Target, a bacterial DUF3764 domain-containing protein: MMAFETSVFTFRISVPFEQWAAIFDSEDIRKMHDENGIQPLYRGVSEDDPMKVIVIHQAEAGVAKAFFEASREPIEAGGHIWDSTEITLWKAG

Starting antibody Fv, with VH and VL each numbered sequentially: VH: EVQLVQSGAEVKKPGSSVKVSCKASGYTFTLYFMHWVRQAPGQGLEWIGEIFPLFDYTKYNQKFKDRATLTVDKSTSTAYMELSSLRSEDTAVYYCARALKSLIPSGIAVWGQGTLVTVSS VL: DIQMTQSPSSVSASVGDRVTITCKASQSIDDKLAWYQQKPGKSPKLLIYKKYGRISGVPSRFSDSGSGTDFTLTISSLQPEDFATYFCQQAYSSPKTFGGGTKVEIK

All complexes described here are modeled, and the binding outcomes drawn from them are predictions rather than measurements.

## Variant 1: VH T30K

VH T30K, in CDR-H1, ranks lower than the starting design. The threonine hydrogen-bonds to target D28, and lysine forms a salt bridge with the same residue. The charge pair may not repay the cost of desolvating and ordering a long side chain. The starting sequence remains the working design.

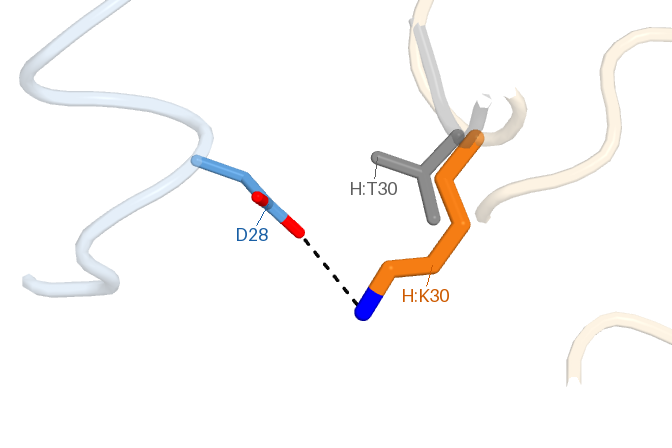
VH T30K beside target D28, with the old side chain in gray, the new one in orange and the target in blue. Throughout, dashed lines are the polar contacts of just the one model drawn; the text counts only contacts that most of the models share.

## Variant 2: VH T28N and L54I

With VH T28N in CDR-H1 and L54I in CDR-H2, computed binding goes down sharply. Originally, VH T28 rests against target D28, while VH L54 grazes target I23 and I29. The variant cannot be placed reliably on the target, and the loss cannot be assigned to either replacement. Both are dropped.

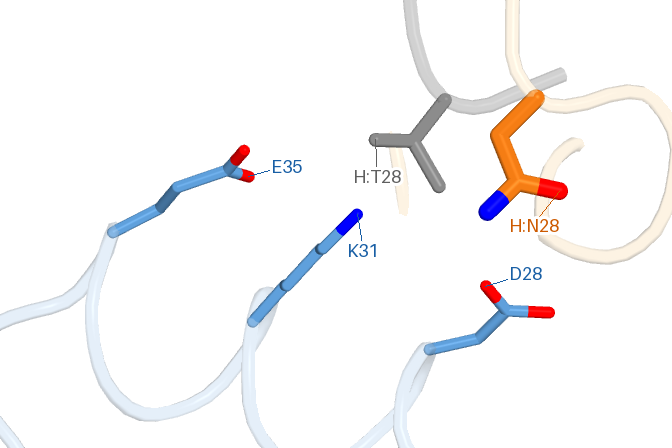
VH T28N with target D28, K31 and E35.

## Variant 3: VH S102F

The CDR-H3 replacement VH S102F is strongly disfavored by the calculation and is discarded. Serine lies just within reach of target E35 and N36. A bulky nonpolar ring probably suits these polar neighbors poorly, although the modeled complex is too uncertain to show this.

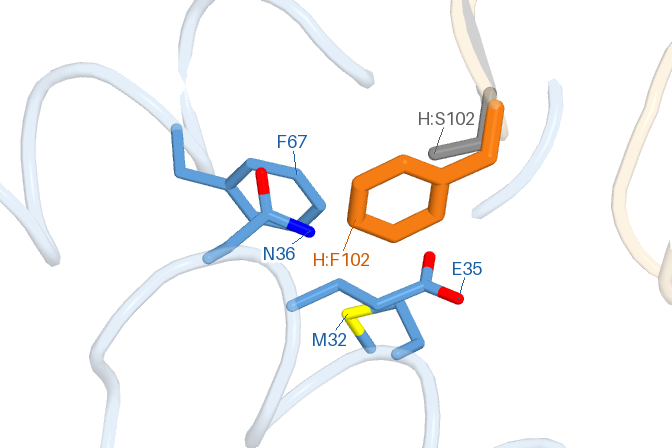
VH S102F overlaid on the earlier design's pose, with target M32, E35, N36 and F67.

## Variant 4: VH T30W

VH T30W is predicted to diminish binding greatly and is not kept. It removes the hydroxyl that can hydrogen-bond to target D28, and no dependable binding mode emerges. Together with the lysine result, this suggests that the position prefers a compact polar side chain.

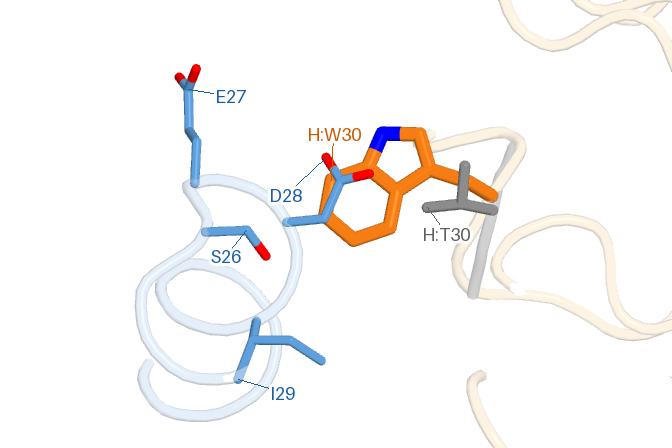
VH T30W superimposed on the earlier design's pose, with target S26, E27, D28 and I29.

## Variant 5: VH I104L

VH I104L, in CDR-H3, underperforms in silico by a wide margin. Isoleucine lies against target F67 and A70, whereas the leucine variant has no well-defined position on the target. Since the two side chains match in size and are both hydrophobic, the branching of isoleucine may matter for fit or loop shape. Isoleucine stays.

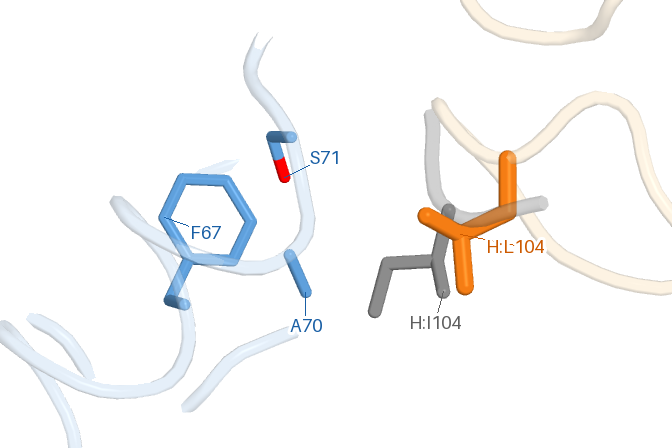
VH I104L with target F67, A70 and S71.

## Variant 6: VH L103W and VL K51A

Combining VH L103W in CDR-H3 with VL K51A in CDR-L2 is predicted to boost binding. The leucine contacts target M32, F67, S71 and P74. Tryptophan keeps these partners and also reaches target I29 and I75, plausibly filling this largely hydrophobic patch between helices more completely. Elsewhere, VH T28 eases away from target D28, and a potentially repulsive approach of VH E50 to target E73 disappears.

Neither lysine nor alanine at VL 51 engages the target consistently. Tryptophan is thus the more evident explanation, but its contribution is not isolated. Both replacements enter the working design.

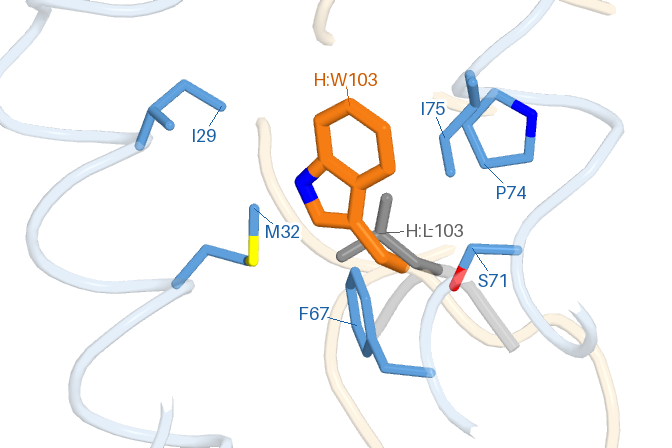
VH L103W among target I29, M32, F67, S71, P74 and I75.

## Variant 7: VH T28Q and F55T

The pair VH T28Q and F55T ranks far lower than the new working design. Glutamine turns a marginal contact with target D28 into a hydrogen bond. In CDR-H2, phenylalanine covers target I23, P74, A77 and G78, whereas threonine retains only I23 and A77, adding a hydrogen bond to the A77 backbone.

The surroundings also shift. VH L31 loses target M32, VH Y32 loses its hydrogen bond to target E35, and VH Y57 leaves target E73. VH F33 and L54 gain contact with target E73 and D28, respectively, but the acidic VH E50 again approaches target E73. The new hydrogen bonds apparently cannot offset the disturbed packing, and neither replacement is retained.

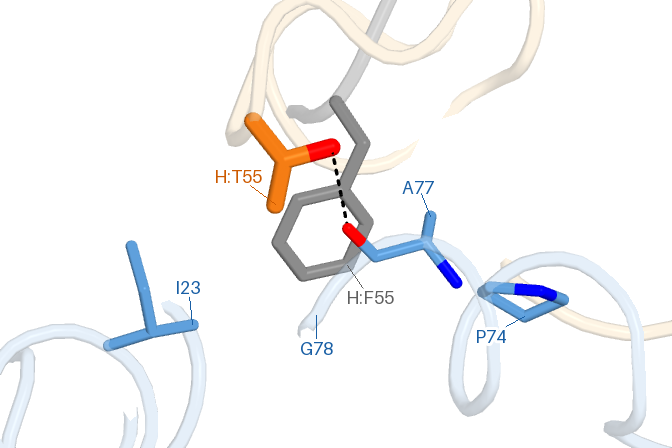
VH F55T with target I23, P74, A77 and G78.

## Variant 8: VH L31Y and F55H

When VH L31Y accompanies F55H, computed binding goes down steeply. The CDR-H1 leucine sits against target D28 and M32, and the phenylalanine against target I23, P74, A77 and G78. No trustworthy arrangement is found for the variant. Extra bulk at VH 31, a more polar ring at VH 55, or both could be responsible, and the pair is set aside.

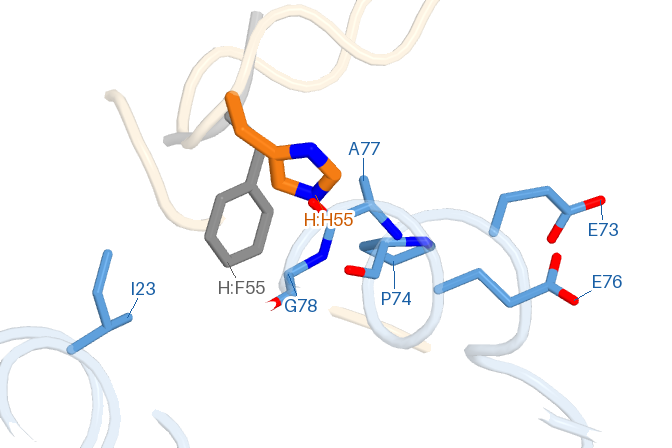
VH F55H overlaid on the earlier design's pose, with target I23, E73, P74, E76, A77 and G78.

## Variant 9: VH S106E

VH S106E, in CDR-H3, outperforms the working design in silico and is carried forward. Neither serine nor glutamate makes a persistent contact with the target. A salt bridge does appear between VH K59 and target E73, so the benefit may be indirect, though the contacts do not reveal how the changes are linked.

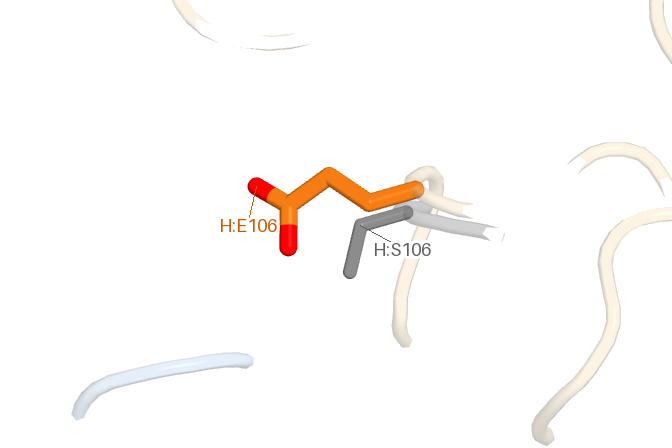
VH S106E, with no target residue near enough to be drawn.

## Variant 10: VH L31S

VH L31S is favored by the calculation and joins the working design. Leucine contacts target D28 and M32, while serine only brushes D28, so the contacts alone do not explain the gain. A small polar residue may be easier to accommodate beside the aspartate, a reading compatible with the earlier tyrosine-containing pair.

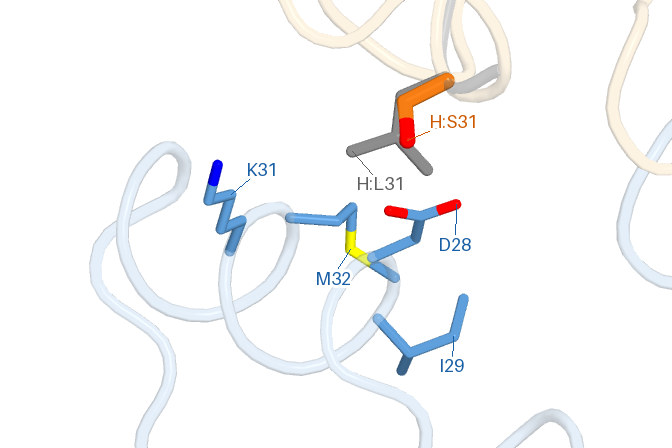
VH L31S with target D28, I29, K31 and M32.

## Variant 11: VL Y52D

VL Y52D, in CDR-L2, leaves computed binding essentially unchanged. Neither residue has a stable partner on the target, which probably explains why exchanging a ring for a negative charge matters so little. The working design keeps tyrosine.

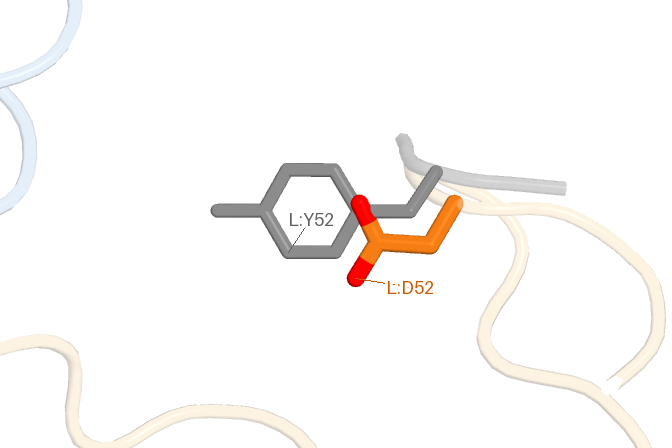
VL Y52D, with no target residue close enough to show.

## Variant 12: VH F55L and Y57N

Together, the CDR-H2 replacements VH F55L and Y57N are predicted to diminish binding substantially. Leucine holds target P74 and A77 but gives up I23 and G78. Asparagine keeps the tyrosine's contact with target A77 but not that with E73.

VH L54 now meets target D28 in place of VH T28, VH K59 packs against target E73, and the hydrogen bond from VH Y32 to target E35 is lost. The smaller side chains seem unable to cover the helical surface as the rings do, and neither is adopted.

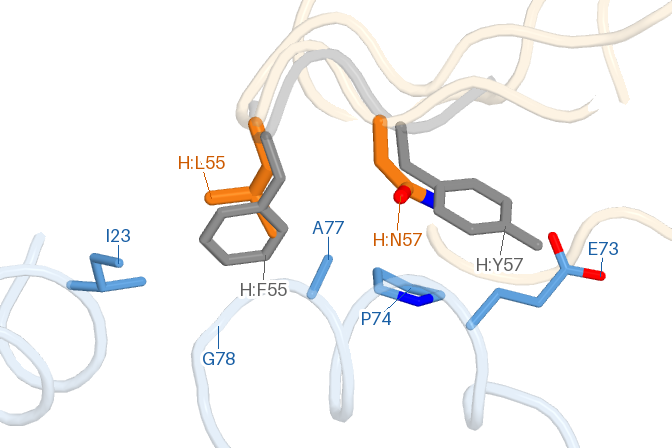
VH F55L and Y57N with target I23, E73, P74, A77 and G78.

## Variant 13: VH F55A and Y57H

VH F55A with Y57H ranks much lower and is rejected. Alanine removes the ring spanning target I23, P74, A77 and G78, while histidine shrinks the one against target E73 and A77. Lost nonpolar coverage is a likely cause, but the variant's placement is too doubtful for new contacts to be read.

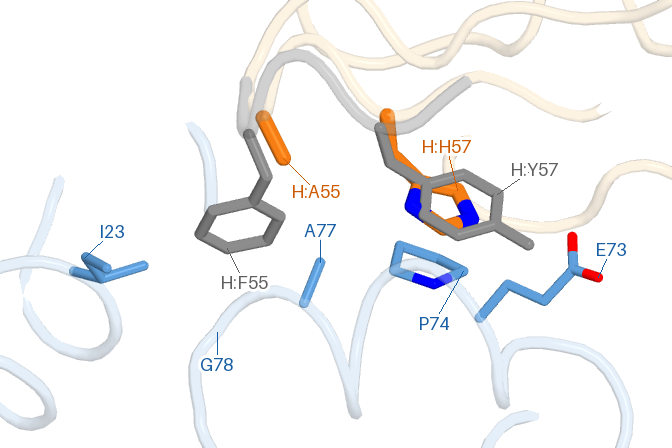
VH F55A and Y57H near target I23, E73, P74, A77 and G78.

## Variant 14: VH W103H

VH W103H is heavily disfavored by the calculation. Tryptophan spans target I29, M32, F67, S71, P74 and I75, and with histidine the complex is no longer predicted with confidence. Taken with the leucine comparison, this suggests that the site rewards a broad hydrophobic surface, which a small polar ring cannot supply. Tryptophan is retained.

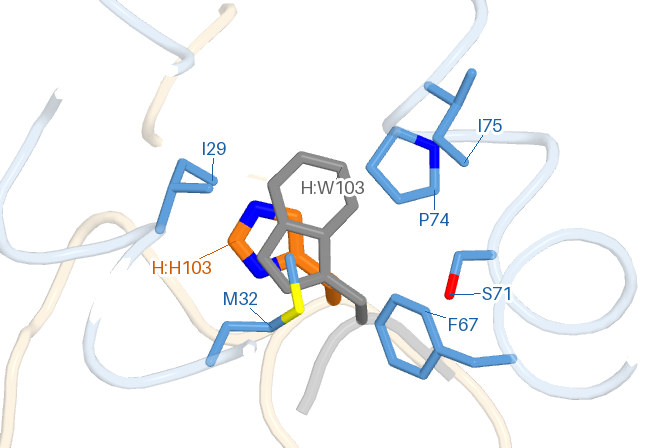
VH W103H among target I29, M32, F67, S71, P74 and I75.

## Variant 15: VL K32Y

VL K32Y, in CDR-L1, ranks about level with the working design and is not taken up. Neither lysine nor tyrosine maintains contact with the target, consistent with a position outside the interface.

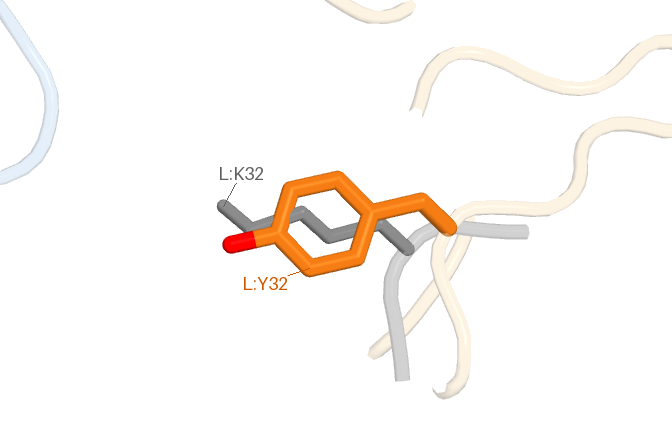
VL K32Y, with no target residue within drawing range.

## Final design and target preferences

The best design comes from variant 10 and carries VH L31S, L103W and S106E with VL K51A. It ranks far higher than the start in computed binding, and its interface is predicted with confidence.

Final sequence: VH: EVQLVQSGAEVKKPGSSVKVSCKASGYTFTSYFMHWVRQAPGQGLEWIGEIFPLFDYTKYNQKFKDRATLTVDKSTSTAYMELSSLRSEDTAVYYCARALKSWIPEGIAVWGQGTLVTVSS VL: DIQMTQSPSSVSASVGDRVTITCKASQSIDDKLAWYQQKPGKSPKLLIYKAYGRISGVPSRFSDSGSGTDFTLTISSLQPEDFATYFCQQAYSSPKTFGGGTKVEIK

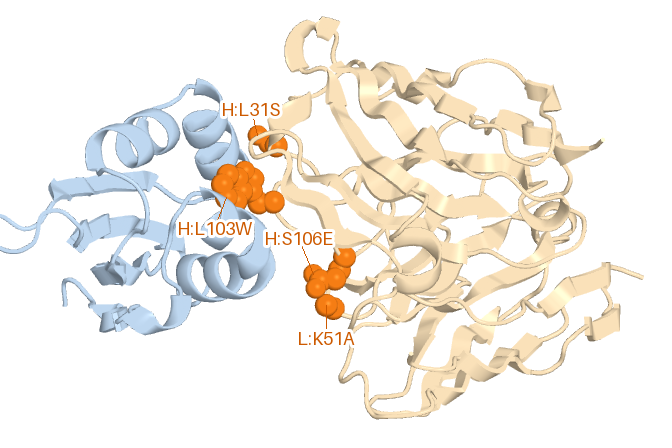
The whole final complex, with the target in pale blue, the binder in pale orange and side chains that differ from the start as orange spheres.

The predictions favor an interface carried by VH, with close hydrophobic packing against the target's helices. In CDR-H3, they favor a large aromatic residue, VH W103, on the patch around target M32, F67 and I75, and the β-branched VH I104 against target F67 and A70. VH F33, F52, F55 and Y57 supply aromatic cover around target P74 and A77, although VH 33 and 52 are untested and VH 55 and 57 are altered only in paired replacements.

Polar partners complete the modeled interface: VH T30 hydrogen-bonds to target D28, VH Y32 to target E35, and VH S102 to target E35 and N36, while VH K59 forms a salt bridge with target E73. The calculation prefers small polar side chains at VH 30, 31 and 102, and glutamate at VH 106 despite its lack of steady contact. It is indifferent to the replacements tried at VL 32 and 52. It argues against adding bulk at VH 30 or 102, placing histidine at VH 103, shifting the branch at VH 104, or trading the CDR-H2 rings for smaller or more polar groups.